The target was a DUF6894 family protein from Chelativorans sp., possibly a single domain of it, and the binder was a nanobody of 112 residues.

Target sequence: MPFYRFHLKPDQKLPHCMDEEVLLPNTEAALKEATRTCGEMIRDIDGLPLGCEWRMEVADEEGPIFAITVGAKQMRWASR

Starting nanobody: EVQLVESGGGLVQAGGSLRLSCVASGIDSSRGMRAWYRQPPGNERDWVATILGSLTFYADSVKGRFTVSRDNAKNTLYLQMNSLEPEDTATYYCWDGKHDIWGQGTLVTVSS

Predicted starting complex, target first:
Amino acid sequence: MPFYRFHLKPDQKLPHCMDEEVLLPNTEAALKEATRTCGEMIRDIDGLPLGCEWRMEVADEEGPIFAITVGAKQMRWASR
Amino acid sequence: EVQLVESGGGLVQAGGSLRLSCVASGIDSSRGMRAWYRQPPGNERDWVATILGSLTFYADSVKGRFTVSRDNAKNTLYLQMNSLEPEDTATYYCWDGKHDIWGQGTLVTVSS
């Protein structure tokens, strides 16, 4: 069963790079785990701050495979 | 409001084990980011471990020896510390990422 490395890059609340190696059967399983974790983070946030983003990068022994980036951008000022 | 209270610190001989607890009160149950930090005597506060959803992350110096976990029903964060070394001597703090708050700390002393 291959290792997948989950890497979170620093931002306002993550002063350090964080890595975890997880045994998962394949890349599809790694994507599901990454997606679930990002979803749990979003669920805990009481309104995503505009202009901020965070990123989870997943790699195997051959290097990075994919990343999930979560953020909110202001497109225009709303009247209400 | 939200409070974090650490417990479980104490004196232990090198090679021993301790389990720290951090009970959160006055908040909704959270699956967000929670972490342990430590401050050795006379030194800066260092990151130890973070739990985020189902993923756990560790500083290189504690990997394989420490395990962070949580019990959402009890609103409690744990740090299981095994194979303790004198270098692990520090005040250990828990941190809640959502509210950016800290506990008051619990002292761990590892003697040789």
């Amino acid at each position: 069963m291959p290792f997948y490395r989950f890497h979170l890059k620093p931002d306002q609340k993550l002063p350090h790079c964080m890595d975890e190696e997880v045994l998962l059967p394949n890349t599809e399983a790694a994507l599901k785990e990454a997606t679930r974790t990002c979803g749990e983070m979003i669920r805990d946030i009481d309104g995503l701050p505009l202009g901020c983003e965070w990123r989870m990068e997943v790699a195997d022994e051959e290097g990075p495979i994919f990343a999930i980036t979560v953020g909110a951008k202001q497109m225009r000022w709303a009247s209400r | 409001e939200v409070q974090l209270v650490e417990s479980g610190g104490g004196l232990v001989q090198a090679g021993g084990s301790l389990r720290l607890s951090c009970v959160a009160s006055g908040i909704d149950s959270s699956r967000g980011m929670r972490a342990w930090y430590r401050q050795p005597p006379g030194n800066e506060r260092d990151w130890v471990a973070t739990i985020l959803g189902s993923l756990t992350f560790y500083a290189d110096s504690v990997k394989g020896r420490f395990t962070v976990s949580r019990d959402n029903a009890k609103n409690t964060l744990y740090l299981q510390m095994n194979s303790l070394e004198p270098e692990d001597t520090a005040t250990y703090y828990c941190w809640d990422g959502k509210h950016d708050i800290w506990g008051q700390g619990t002292l761990v002393t590892v003697s040789s």

The site spanned target strands (Phe6, Leu8, Met18 to Glu20, Val22), a loop (Asp11 to Cys17) and a helical face (Glu33 to Asp44). Numbering runs sequentially along each chain, without an antibody scheme. All structures and binding outcomes were computed, and none was tested experimentally. Each variant was one binder substitution in the current lead, initially the starting nanobody.

## Variant 1: position 52

With leucine 52 to isoleucine in CDR2, the binder was predicted to bind better. Both side chains packed against the target's Thr37 and Met41, so the contacts did not explain the gain, though isoleucine's earlier branching may have fitted the helix more closely. This became the current lead.

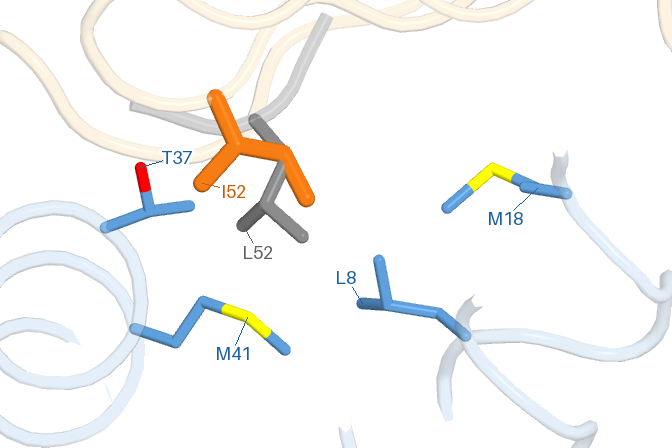
Leucine 52 to isoleucine near target Thr37 and Met41, with the old side chain gray, the new one orange and target residues blue. The close-ups each come from a single predicted structure, whose polar contacts are dashed; some don't hold up in repeat predictions, and the text doesn't count them.

## Variant 2: position 97

Glycine 97 to tyrosine modified CDR3, and predicted affinity rose. Glycine had offered only a backbone hydrogen bond to target Lys13. Tyrosine kept it, hydrogen-bonded to target Asp11, and packed against Asp11, Lys13 and Met41. The binder's Met33 also reached target Met41, and its Lys98 made a backbone hydrogen bond to Lys13. The ring probably filled unused space, and it was carried forward.

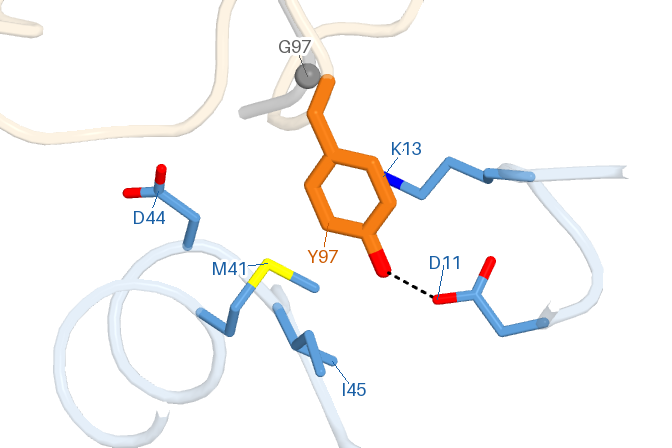
Glycine 97 to tyrosine near target Asp11, Lys13 and Met41.

## Variant 3: position 57

Phenylalanine 57 to tyrosine, in CDR2, fell far below the current lead in predicted binding. Phenylalanine had rested against the target's Phe6, Met18, Asp19 and Glu20, whereas the variant could not be placed reliably on the target. The added hydroxyl may have lacked room or a polar partner.

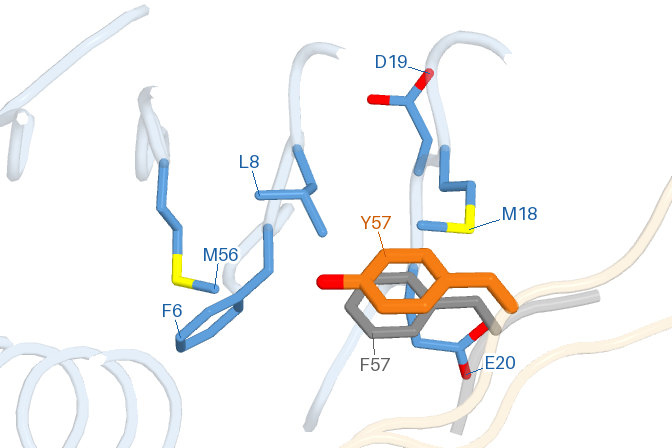
Phenylalanine 57 to tyrosine near target Phe6, Met18, Asp19 and Glu20.

## Variant 4: position 29

Next came serine 29 to asparagine in CDR1, which left predicted binding about the same. Serine had no consistent target contact, and asparagine only grazed target Asp44, suggesting a peripheral position. Serine stayed.

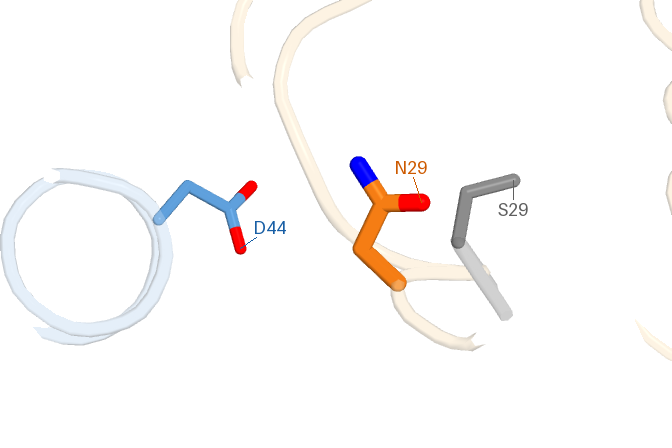
Serine 29 to asparagine near target Asp44.

## Variant 5: position 56

Threonine 56 to aspartate, in CDR2, gave a probably worse binder in the model. Both residues only brushed target Glu20, but a new negative charge near that acid may have been unfavorable. Binder Tyr97 also lost its packing on target Asp11 and Met41, although binder Met33 gained a backbone hydrogen bond to target Asp44.

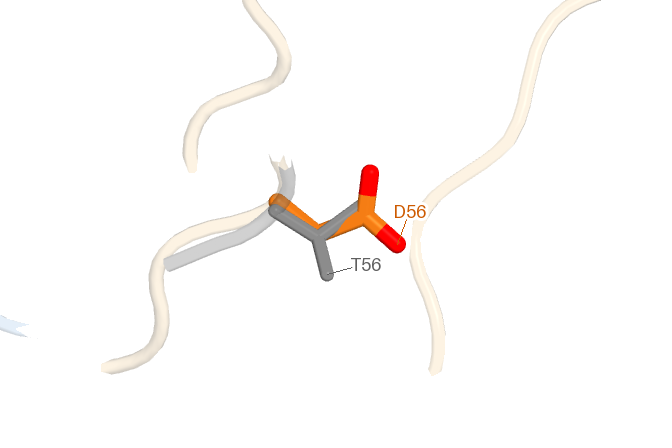
Threonine 56 to aspartate, with no target residue close enough to be drawn.

## Variant 6: position 31

When arginine 31 to asparagine was applied in CDR1, predicted binding stayed roughly flat. Arginine had packed against target Glu40 and formed a salt bridge with it, while asparagine kept only the packing. The bridge therefore seemed dispensable, as exposed ones often are. The current lead kept arginine.

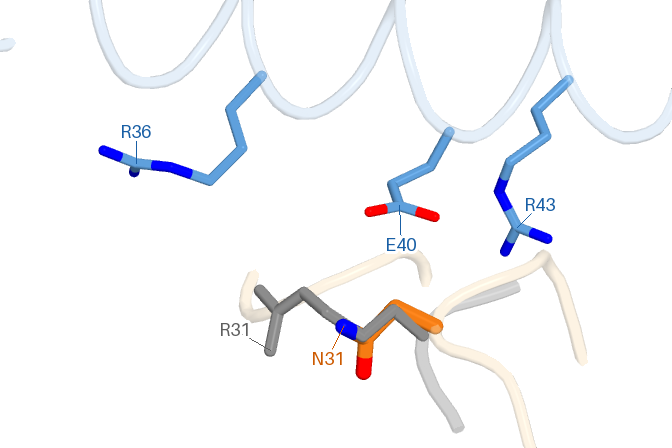
Arginine 31 to asparagine near target Arg36, Glu40 and Arg43.

## Variant 7: position 57

With leucine in place of phenylalanine 57, the binder was expected to bind far worse. No dependable binding arrangement emerged. Leucine is also hydrophobic, but it probably could not reproduce the flat ring's coverage of target Phe6 and Met18 to Glu20.

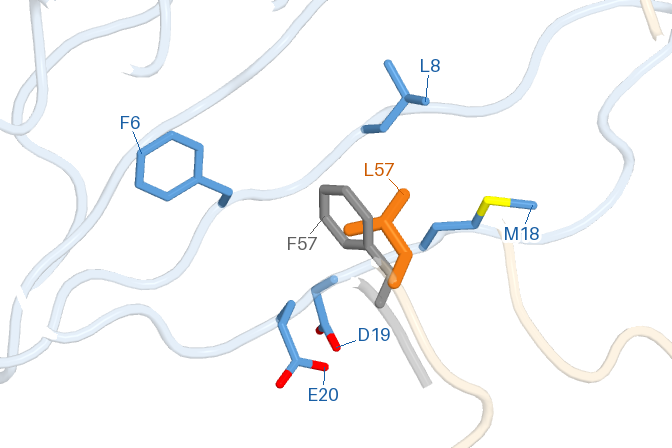
Phenylalanine 57 to leucine near target Phe6, Leu8 and Met18.

## Variant 8: position 31

Arginine 31 to lysine preserved the charge, and predicted affinity fell. Lysine packed against target Glu40 without the salt bridge. Binder Tyr97 lost target Met41, while binder Trp95 gained target Leu14. Since asparagine had shed the bridge harmlessly, its loss alone did not explain the decline.

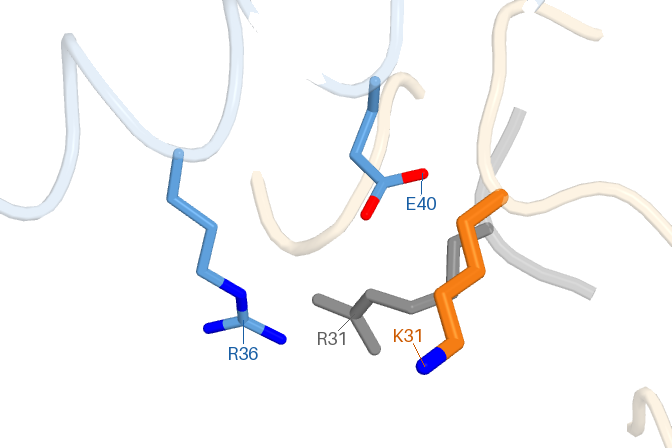
Arginine 31 to lysine near target Arg36 and Glu40.

## Variant 9: position 57

Phenylalanine 57 to aspartate underperformed the current lead by a wide margin in predicted binding. The complex could not be modelled with confidence. A small acid would give up the ring's packing and bring negative charge toward target Asp19 and Glu20, both plausible costs.

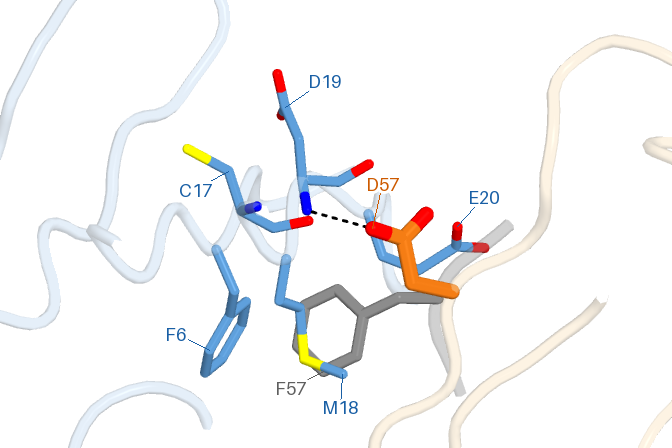
Phenylalanine 57 to aspartate near target Met18, Asp19 and Glu20.

## Variant 10: position 55

Leucine 55 to isoleucine, in CDR2, made little difference to predicted binding. Isoleucine kept the target's Phe6 and Glu33 but traded Thr37 for Glu20 and Val22. Binder Met33 and Lys63 gained contacts with target Asp44 and Asp19, respectively, while binder Tyr97 let go of target Asp11 and Met41. These changes may have balanced out, and leucine stayed.

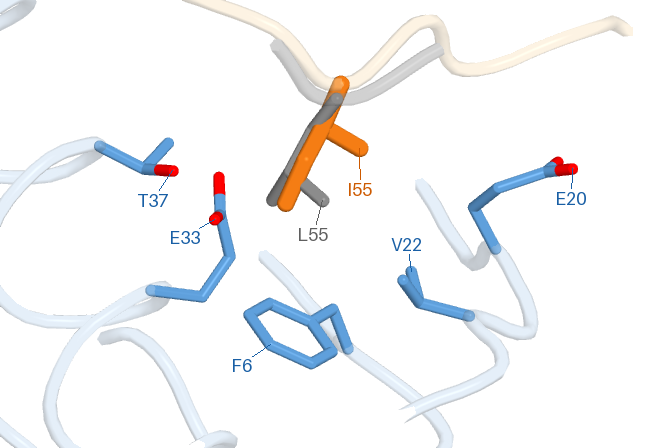
Leucine 55 to isoleucine near target Phe6, Val22, Glu33 and Thr37.

## Variant 11: position 97

Tyrosine 97 to phenylalanine produced a binder computed to be weaker. Without the hydroxyl, the hydrogen bond to target Asp11 disappeared, and the ring lay against target Lys13, Asp44 and Ile45. The backbone hydrogen bonds from binder positions 97 and 98 to Lys13 went too. The hydroxyl may have helped orient the loop.

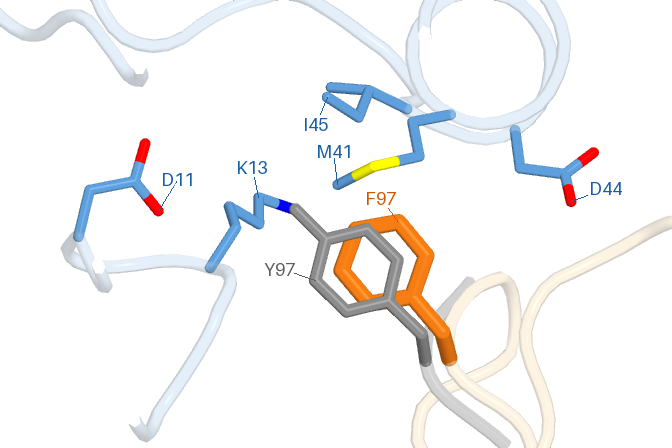
Tyrosine 97 to phenylalanine near target Asp11, Lys13, Asp44 and Ile45.

## Variant 12: position 31

When arginine 31 was changed to glutamate, predicted binding went down. Glutamate formed a salt bridge with target Arg43 but sat close to the like-charged Glu40, the arginine's former partner. Repulsion may have outweighed the new pairing, and binder Phe57, Trp95 and Tyr97 each lost some packing.

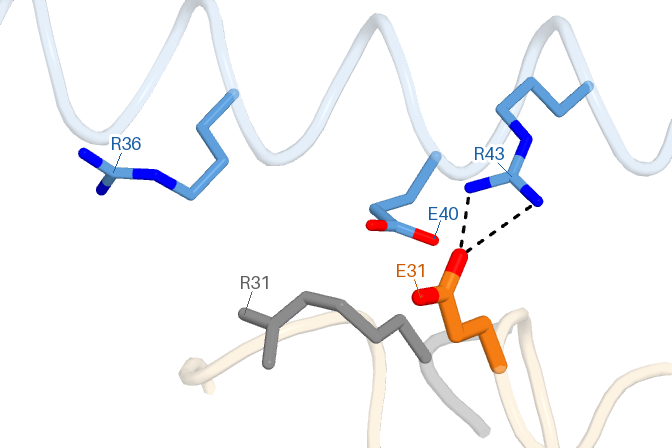
Arginine 31 to glutamate near target Glu40 and Arg43.

## Variant 13: position 54

With serine 54 to arginine in CDR2, the binder was predicted to bind about equally well. Serine had only skimmed target Glu33. Arginine packed against target Arg36, but bringing two positive charges together may have cancelled any benefit. The substitution was not kept.

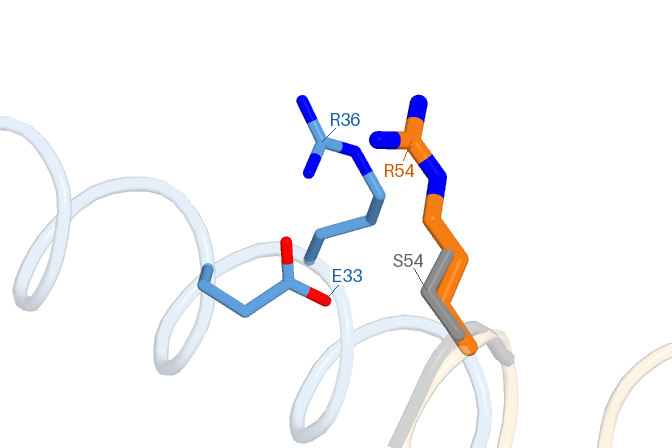
Serine 54 to arginine near target Glu33 and Arg36.

## Variant 14: position 57

The substitution was phenylalanine 57 to histidine, and predicted affinity dropped sharply. Again the model found no trustworthy pose. Histidine is aromatic but smaller and more polar, so the patch around target Phe6 and Met18 appeared to need both the shape and the nonpolar character of phenylalanine.

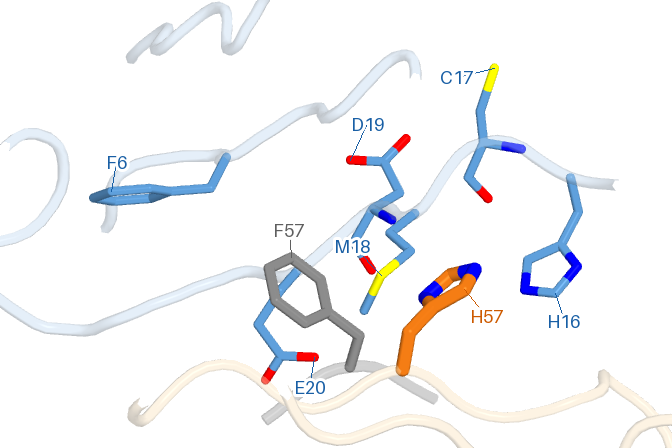
Phenylalanine 57 to histidine near target Phe6, Met18 and Glu20.

## Variant 15: position 97

Tyrosine 97 to histidine trailed the current lead in predicted binding. Histidine still hydrogen-bonded to target Asp11 and packed against Asp11 and Lys13, but lost Met41 and the backbone hydrogen bond to Lys13. Together with the phenylalanine variant, this suggested that tyrosine's reach and polar tip both mattered.

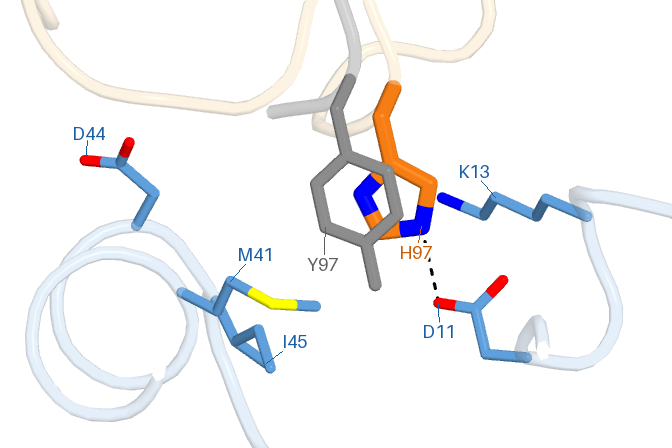
Tyrosine 97 to histidine near target Asp11, Lys13 and Met41.

## Variant 16: position 97

Then came tyrosine 97 to aspartate, which hurt predicted binding severely. A salt bridge to target Lys13 replaced all of tyrosine's packing and hydrogen bonds, and binder Lys98 lost its backbone hydrogen bond to Lys13. One charge pair apparently could not make up for the ring.

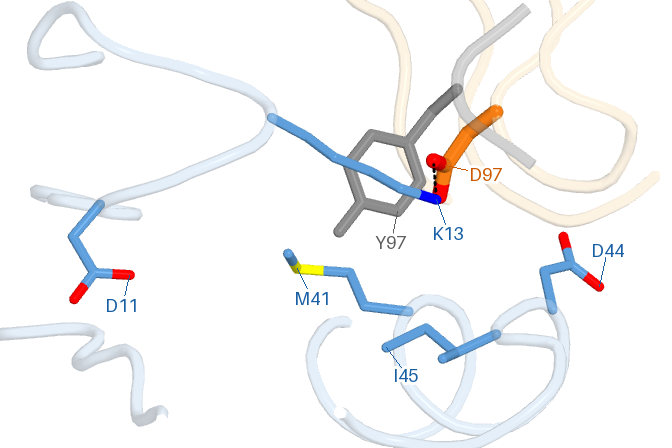
Tyrosine 97 to aspartate near target Asp11, Lys13 and Met41.

## Variant 17: position 58

Tyrosine 58 to histidine, in CDR2, gave a probably better binder in the model. Histidine retained the backbone hydrogen bond to target Glu20 and added a side-chain one, while binder Lys63 hydrogen-bonded to the backbone of target Asp19. These bonds plausibly outweighed the packing lost between binder Leu55 and target Glu33, and between binder Tyr97 and target Asp11. This became the current lead.

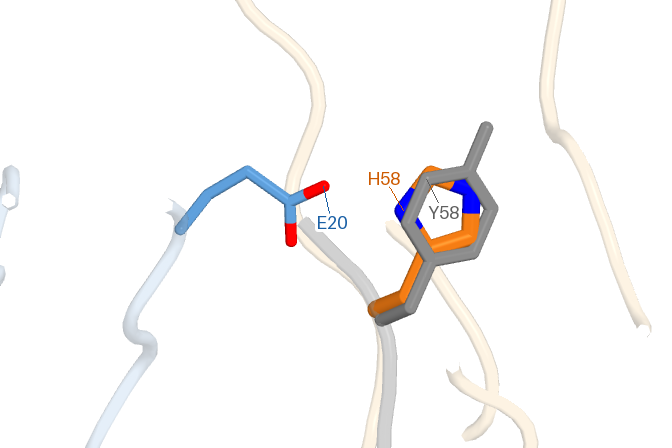
Tyrosine 58 to histidine near target Glu20.

## The resulting design

The best design overall carried Ile52, His58 and Tyr97. It was predicted to bind far better than the starting nanobody, with moderate confidence in the interface.

Final sequence: EVQLVESGGGLVQAGGSLRLSCVASGIDSSRGMRAWYRQPPGNERDWVATIIGSLTFHADSVKGRFTVSRDNAKNTLYLQMNSLEPEDTATYYCWDYKHDIWGQGTLVTVSS

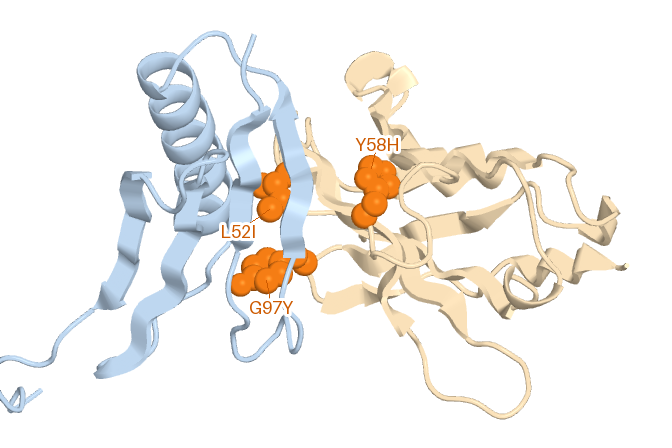
The whole final complex, with the target pale blue, the binder pale orange and side chains that differ from the start as orange spheres.

## What the predictions favor

On the target's strands, the predictions favor phenylalanine at binder position 57, against Phe6 and Met18 to Glu20, and histidine at 58 to hydrogen-bond with Glu20. Toward the helix, they favor isoleucine at 52 against target Thr37 and Met41, with either leucine or isoleucine at 55. Binder Met33, Trp47 and Thr50 also packed against the target but were never varied.

At the target's loop, they favor tyrosine at binder position 97. Its packing and backbone hydrogen bond with target Lys13 persisted in the final design, whereas its Asp11 and Met41 contacts did not and seem less essential.

Binder positions 29 and 54 tolerated the single substitutions tried, and 31 accepted arginine or asparagine, though not lysine. The predictions argue against replacing Phe57 even with close relatives, shrinking Tyr97, or placing acids at 31, 56, 57 or 97.